A tyrosine on a β-strand of ComK, the competence protein of Bacillaceae, offers a binder both an aromatic ring to lie against and a backbone to hydrogen bond with. The starting design, a 63-residue minibinder of two helices joined by an acidic loop, covers this tyrosine and the neighbouring strands. All structures and binding effects here are computed estimates that only experiments could confirm.

Target sequence: MNLFIQGHYIITYSLMYMISRYDRYGNPFTQIVETGRTIFINKSPIEVLAYSLRCIGCTLDGAIESSKWMLKMEKMVPIVANPFQEVVLFPTRSLTHEDSIWFNPYHIRRTSNIKGKTLIILSNLSSLYIPTRISSFNTKIQSVEQLKKMTTEVANGTFTMVLESEKRKEVKKTNTKQKD

Starting binder: MSPEEFERLVQQIEQRHFEEFEKLYEKLEKDDDDDDDEFDQFYEAQVKYFDEIDDLLDEYQDS

Predicted complex (target, then binder):
């Protein structure tokens, strides 16, 4: 009986990172680390993300495909987890690795190179040390910022898809497949 | 144990980990010698933290 372990979690701006944990039987859990608290979910990080997106009318697969398309990336893309609070997360490993750590760059105050690995200082001054080169980690932070910028411009009606407008004019059946 | 005690114990573990990392980081700033022992100390402190969290989680689930 897991009185403090929750079954679901909706991702908000308070999330600093989430990481896989496993009990002694190998069952997956997600440790959700917010600025002021830690929460445990009896689902994997991918399942947490999928549930949170479904609650706002999206799918995880759709969010992944959108990010790949917008950023012209093939792997390990950042995901818009909550567009209403502008929460975009990125993984440290591929989505198929259950050991991936999902970060919210809003809460990353500083990254430091220590012996070829990355020390991360978070907004509540806690830290996390990961075996990833700092250049690779910072590149992912930059991709999140690019994705946030593009999605914000679309939401405000200022992004006209000029980069893709020529190709999109050939496919002018709008709302046909996504209409109720 | 109660959900409130579990939360408090998690916070205690996080506070000790924060203090241990601060000490390790201060040592790194004072010493210009970048050897592998300093990396091992950060890594082992983090493993200890996650091990304590896992043990507490197992204990809570068993109660």
């Amino acid at each position: 009986m897991n009185l403090f372990i929750q079954g679901h979690y909706i991702i908000t701006y308070s999330l600093m990172y989430m990481i896989s944990r496993y009990d002694r039987y190998g069952n997956p859990f997600t440790q959700i680390v917010e600025t002021g608290r830690t929460i445990f979910i009896n689902k994997s990080p991918i399942e947490v993300l999928a549930y949170s997106l479904r609650c706002i009318g999206c799918t995880l697969d759709g969010a992944i495909e959108s990010s790949k398309w917008m950023l012209k990336m093939e792997k390990m893309v950042p995901i818009v987890a909550n567009p209403f609070q502008e929460v975009v997360l990125f993984p440290t490993r591929s989505l198929t690795h259950e050991d991936s750590i999902w970060f919210n760059p809003y809460h990353i105050r500083r990254t430091s190179n220590i012996k070829g690995k990355t020390l991360i200082i978070l907004s509540n001054l806690s830290s996390l040390y990961i075996p990833t080169r700092i250049s690779s980690f910072n590149t992912k932070i930059q991709s999140v910022e690019q994705l946030k910028k593009m999605t914000t411009e679309v939401a405000n009606g200022t992004f006209t898809m000029v980069l893709e407008s020529e190709k999109r004019k050939e496919v002018k059946k709008t709302n046909t497949k996504q209409k109720d | 144990m109660s959900p409130e005690e579990f939360e408090r114990l998690v916070q205690q573990i996080e506070q000790r980990h924060f203090e241990e990392f601060e000490k390790l980081y201060e040592k790194l700033e004072k010493d210009d010698d970048d050897d592998d022992d300093e990396f091992d100390q950060f890594y082992e402190a983090q493993v200890k933290y996650f091990d304590e969290i896992d043990d507490l989680l197992d204990e809570y689930q068993d109660s």

At the outset, the binder's Phe21, Phe42 and Gln46 gather around that tyrosine, ComK Tyr129, while the outer ends of both helices meet near ComK Phe4. Each step mutates the binder and is compared with the parent sequence, the best design up to that point.

The first step, Glu7Val in helix 1, leaves predicted binding unchanged. Valine rests against ComK Phe4 just as glutamate did, suggesting that this contact has no need of a charge. The mutation is not kept.

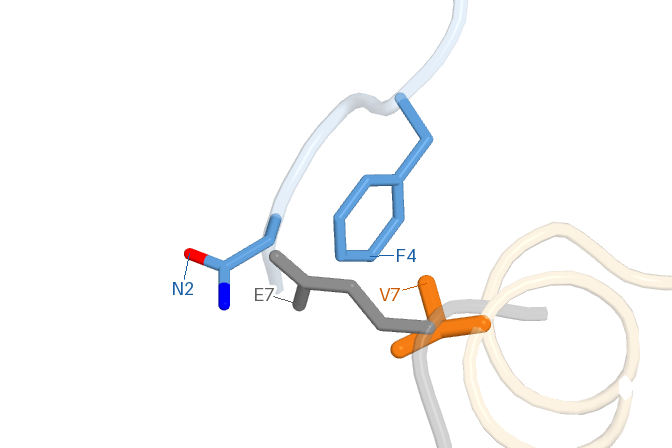
Glu7Val beside ComK Asn2 and Phe4, with the old side chain gray, the new one orange and target residues blue. Dashes in these pictures mark polar contacts in a single prediction; the text follows the consensus of the predictions, so the two can differ.

With Asp35Glu/Tyr60Ile, computed binding goes up sharply. In the loop, the backbone of Asp35 hydrogen bonded to ComK Lys115, which Glu35 only grazes. Near the end of helix 2, Tyr60 lay against target Asn2 and Phe4 and hydrogen bonded to the Phe4 backbone; isoleucine keeps just the packing on Phe4. A compact hydrophobic side chain may fit better there, but this step cannot separate the two mutations. Both enter the parent sequence.

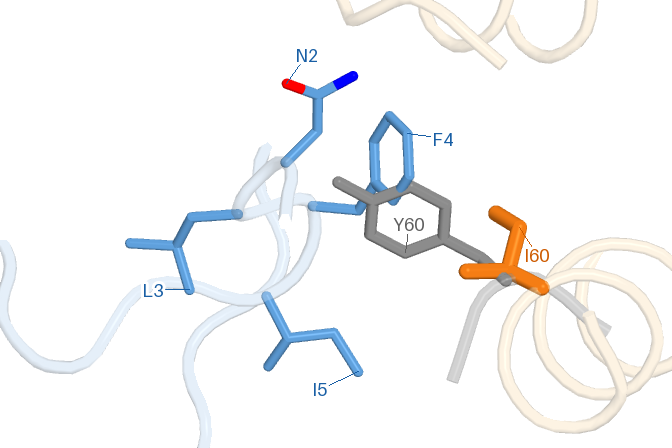
Tyr60Ile with ComK Asn2, Leu3, Phe4 and Ile5.

Glu14Arg/Asp62Leu is predicted to be strongly deleterious. Arg14 in helix 1 retains the hydrogen bond to ComK Thr38 and adds one to the backbone of target Glu34. At the end of helix 2, Leu62 gives up the salt bridge between aspartate and ComK Arg24 and finds no lasting partner. Either mutation could be responsible, and both remove negative charge from a binder facing an arginine-rich surface. The pair is dropped.

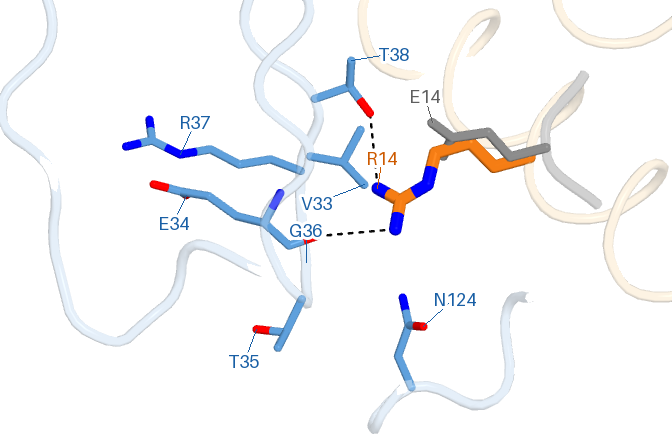
Glu14Arg with ComK Val33 through Thr38 and Asn124.

Val10Ala, in helix 1, ranks about level with the parent sequence. Alanine loses valine's contact with ComK Thr38, while in helix 2 the binder's Leu56 picks up target Phe40. The Thr38 packing appears dispensable, but with no gain, valine stays.

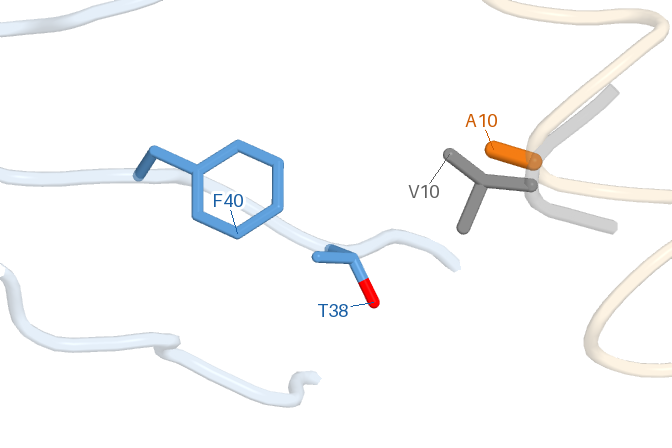
Val10Ala near ComK Thr38 and Phe40.

Predicted binding holds steady with Phe18Ile/Phe42Tyr. In helix 1, Ile18 touches ComK Leu125 and Ser126, where phenylalanine reached only Leu125. In helix 2, Tyr42 adds target Leu119 to the Ile114 and Tyr129 contacts of the old ring, while the binder's Gln46 stops packing against Tyr129. The parent sequence does not change.

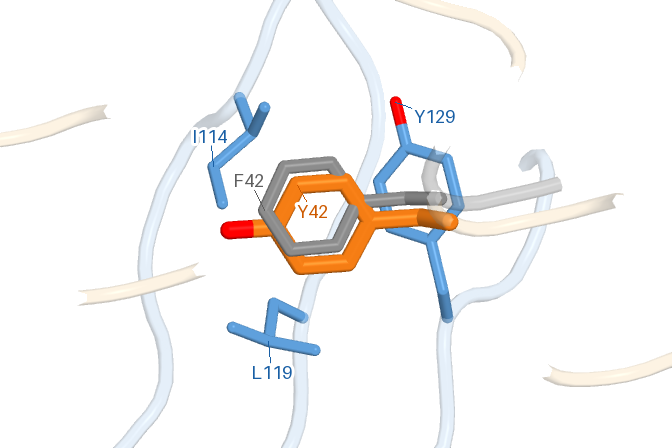
Phe42Tyr among ComK Ile114, Leu119 and Tyr129.

Asp37Tyr/Gln46Phe ranks far worse. The variant cannot be placed reliably on the target, so its contacts are unknown. Loop residue Asp37 only brushed ComK Lys115, whereas Gln46 in helix 2 lay against Tyr129 and hydrogen bonded to its backbone. A phenylalanine side chain cannot make that bond, which makes position 46 the likelier cause, though Tyr37 may contribute. Neither mutation is retained.

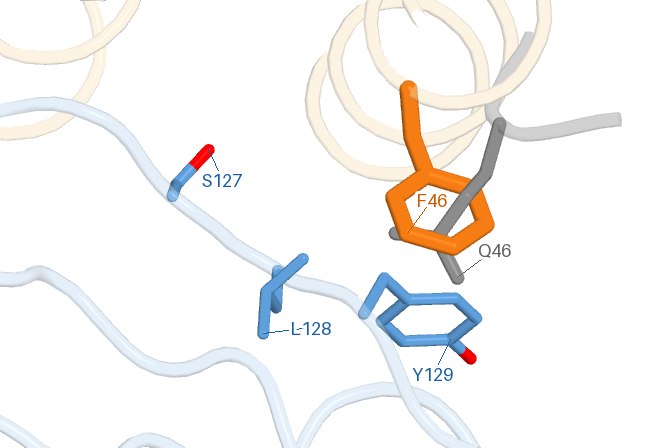
Gln46Phe beside ComK Ser127, Leu128 and Tyr129.

For Phe18Ile on its own, predicted binding is improved. Isoleucine again spans ComK Leu125 and Ser126. The binder's neighbouring His17 now hydrogen bonds to the backbone of target Ser127, and its Tyr25 both packs against and hydrogen bonds to target Arg110. The smaller, branched side chain plausibly lets helix 1 settle better against the strands. The result also suggests that Tyr42 cancelled this benefit in the earlier pairing. Ile18 joins the parent sequence.

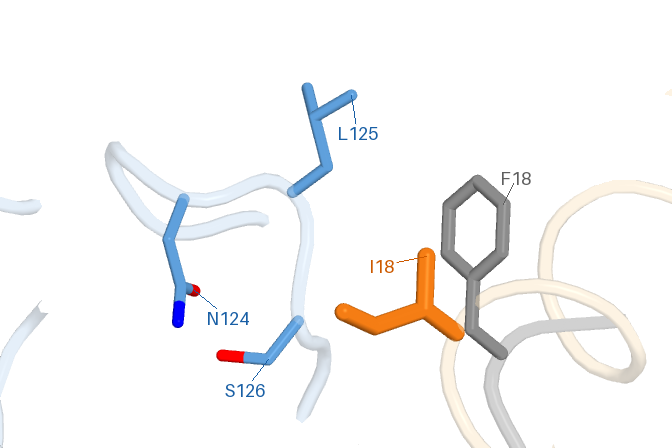
Phe18Ile with ComK Asn124, Leu125 and Ser126.

Glu22Leu/Tyr43Trp is predicted to be neutral. Glu22 in helix 1 scarcely reached ComK Leu125, and leucine makes no stable contact. In helix 2, Trp43 preserves tyrosine's packing on target Tyr129 and extends to Pro131. Covering more surface brings no net advantage here, and the pair is set aside.

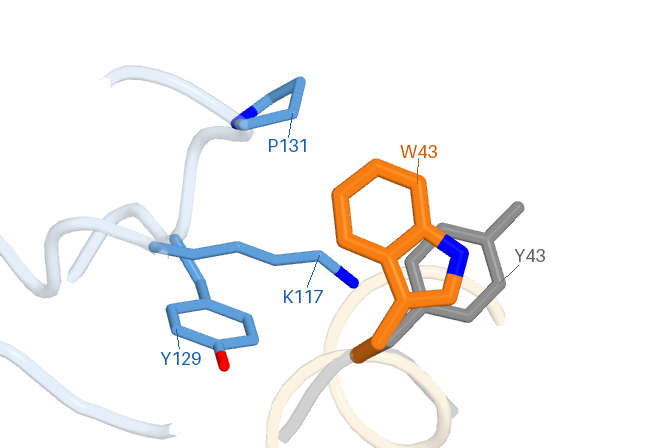
Tyr43Trp with ComK Lys117, Tyr129 and Pro131.

Computed binding hardly moves with Phe42Leu. The parent's ring sits among ComK Ile114, Leu119 and Tyr129; leucine holds Ile114 and Tyr129 but lets go of Leu119. In this background, an aliphatic side chain seems able to cover enough of the hydrophobic patch. Phe42 remains.

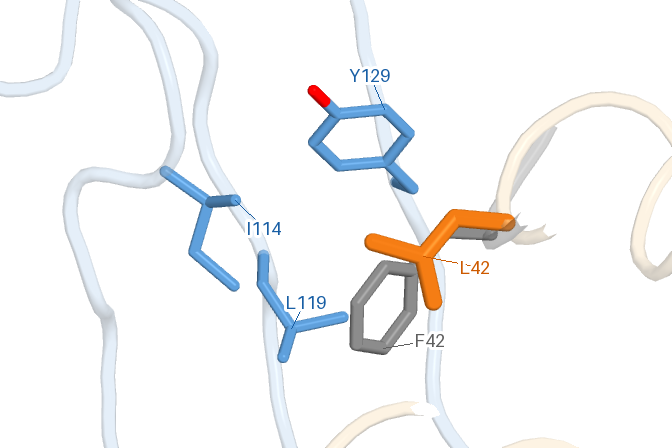
Phe42Leu among ComK Ile114, Leu119 and Tyr129.

Pro3Lys, at the start of helix 1, makes no appreciable difference to predicted binding. Proline rested on ComK Phe4, while lysine merely skims target Leu3. This tip of the helix probably contributes little, and the mutation is not carried forward.

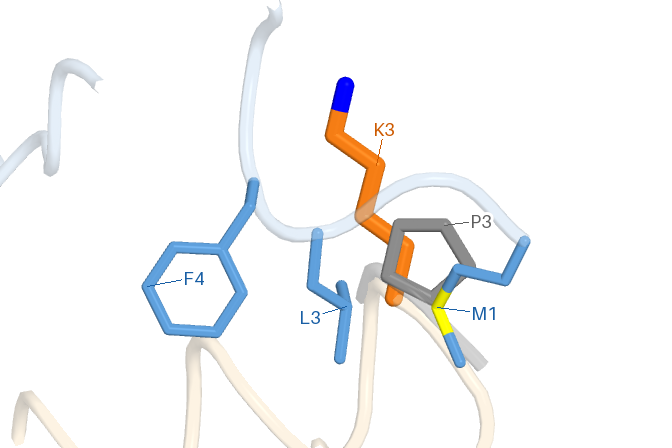
Pro3Lys near ComK Met1, Leu3 and Phe4.

In the loop, Phe39Ala ranks about the same as the parent sequence. Phe39 hydrogen bonded to ComK Lys115 through its backbone, and alanine instead nestles against Lys115 and Tyr129. The binder's Asp40 loses its contacts with target Lys117 and Tyr129, while its Asp36 forms a salt bridge with Lys115. The acidic loop seems able to trade one lysine for another at little cost. The parent sequence stands.

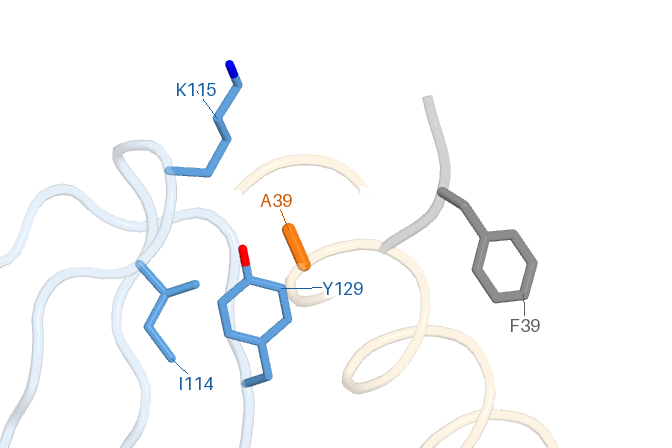
Phe39Ala with ComK Ile114, Lys115 and Tyr129, the old binder laid onto the new pose.

Gln46Ile sends computed binding steeply down. Once more the model finds no trustworthy placement, and this time position 46 is the only change. Isoleucine, like phenylalanine, lacks the amide that reaches the backbone of ComK Tyr129. The likely lesson is that this stretch of target backbone needs a polar partner, which hydrophobic bulk cannot replace. Glutamine is kept.

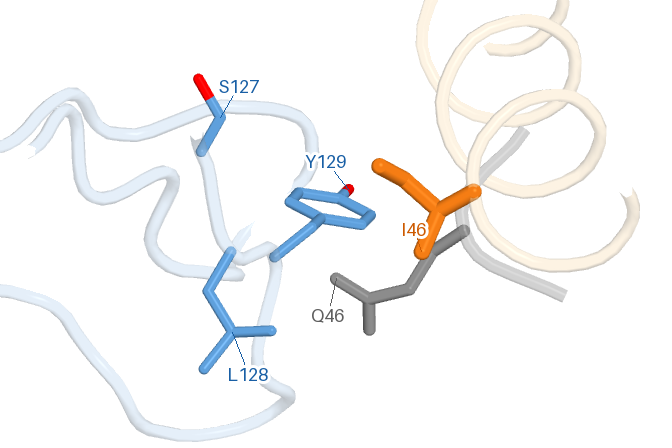
Gln46Ile beside ComK Ser127, Leu128 and Tyr129, the variant laid onto the earlier design's pose.

Predicted binding is reduced by Phe50Leu, in the middle of helix 2. Phenylalanine bridged ComK Ile19, Arg21 and Leu128. Leucine contacts only Arg21, through packing and a backbone hydrogen bond. It probably lacks the reach and flat face needed to cover the two hydrophobic residues as well, and it is discarded.

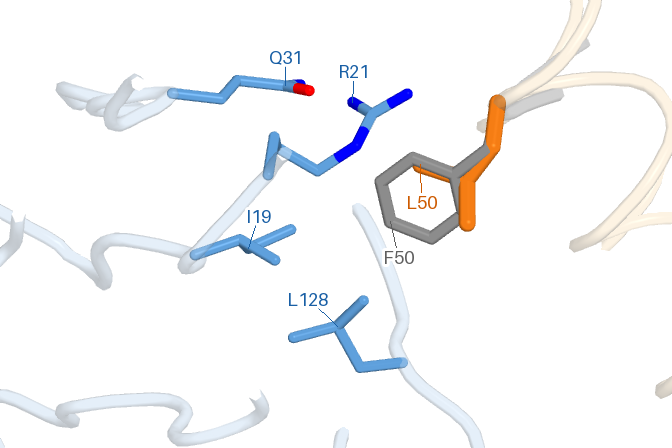
Phe50Leu with ComK Ile19, Arg21, Gln31 and Leu128.

The combination Pro3Lys/Glu19Ala is predicted to have a neutral effect. Here lysine takes over proline's contact with ComK Phe4, and position 19 in helix 1 has no consistent target partner as either glutamate or alanine. Both positions look tolerant, and neither mutation is adopted.

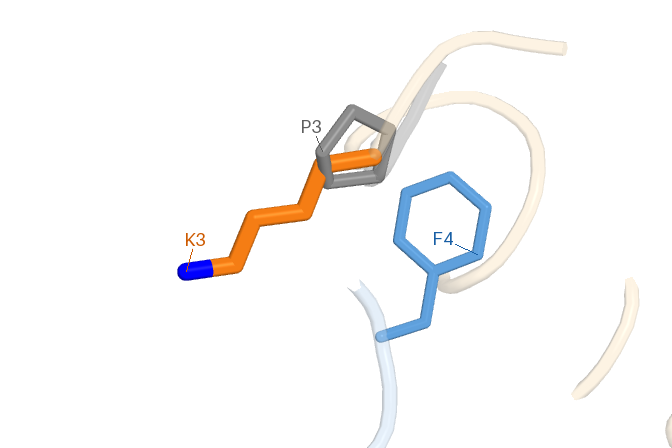
Pro3Lys next to ComK Phe4.

Phe42Leu/Ile60Tyr ranks much worse. Leu42 loses ComK Tyr129 and only glances off Ile114 and Leu119. Tyr60 lies against target Asn2 and Ile5 instead of Phe4, and the binder's His17 and Leu28 also lose their hold on the target. Since Phe42Leu alone was neutral, the restored tyrosine is the probable cause, although it may act together with Leu42. This fits the idea that Ile60 mattered in the earlier gain. The pair is rejected.

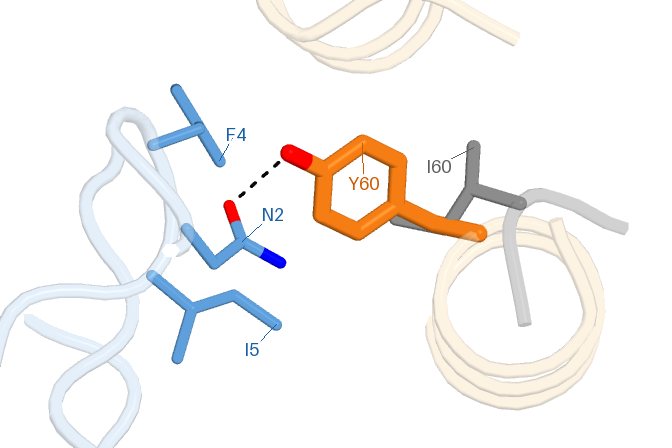
Ile60Tyr with ComK Asn2, Phe4 and Ile5.

The best design overall carries Phe18Ile/Asp35Glu/Tyr60Ile. Its predicted binding is far better than that of the starting design, and its interface is modelled with confidence.

Final binder: MSPEEFERLVQQIEQRHIEEFEKLYEKLEKDDDDEDDEFDQFYEAQVKYFDEIDDLLDEIQDS

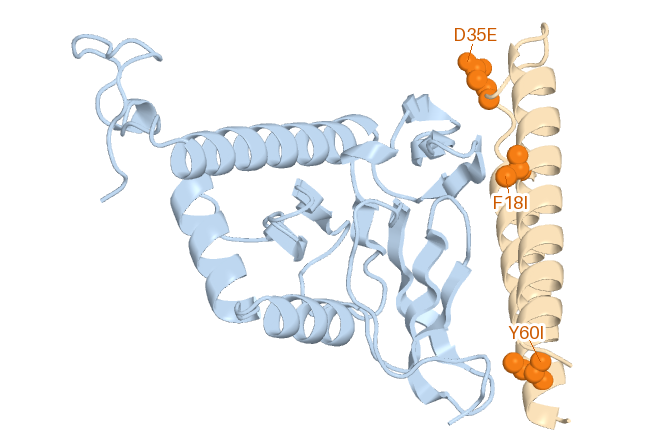
The whole final complex, with ComK pale blue, the binder pale orange and side chains that differ from the start as orange spheres.

Against ComK, the predictions favor a glutamine at binder position 46, hydrogen bonded to the backbone of target Tyr129, and a phenylalanine at 50 spanning target Ile19, Arg21 and Leu128. They prefer isoleucine to an aromatic ring at 18, against target Leu125 and Ser126, and probably at 60, against target Phe4. The binder's Phe21, Tyr25 and Phe42 cover the patch formed by ComK Ile114, Leu119 and Tyr129, though the first two were never varied and leucine alone is tolerated at 42. At the polar margins, the favored design pairs its Glu14 with target Thr38, Asp54 with Arg21, and Asp62 with Arg24. Binder positions 3, 7, 10, 19, 22, 39 and 43 accept the substitutions tried. The predictions argue against a hydrophobic side chain at 46, shrinking 50 to leucine, returning tyrosine to 60, and replacing the acids at 14 and 62 together.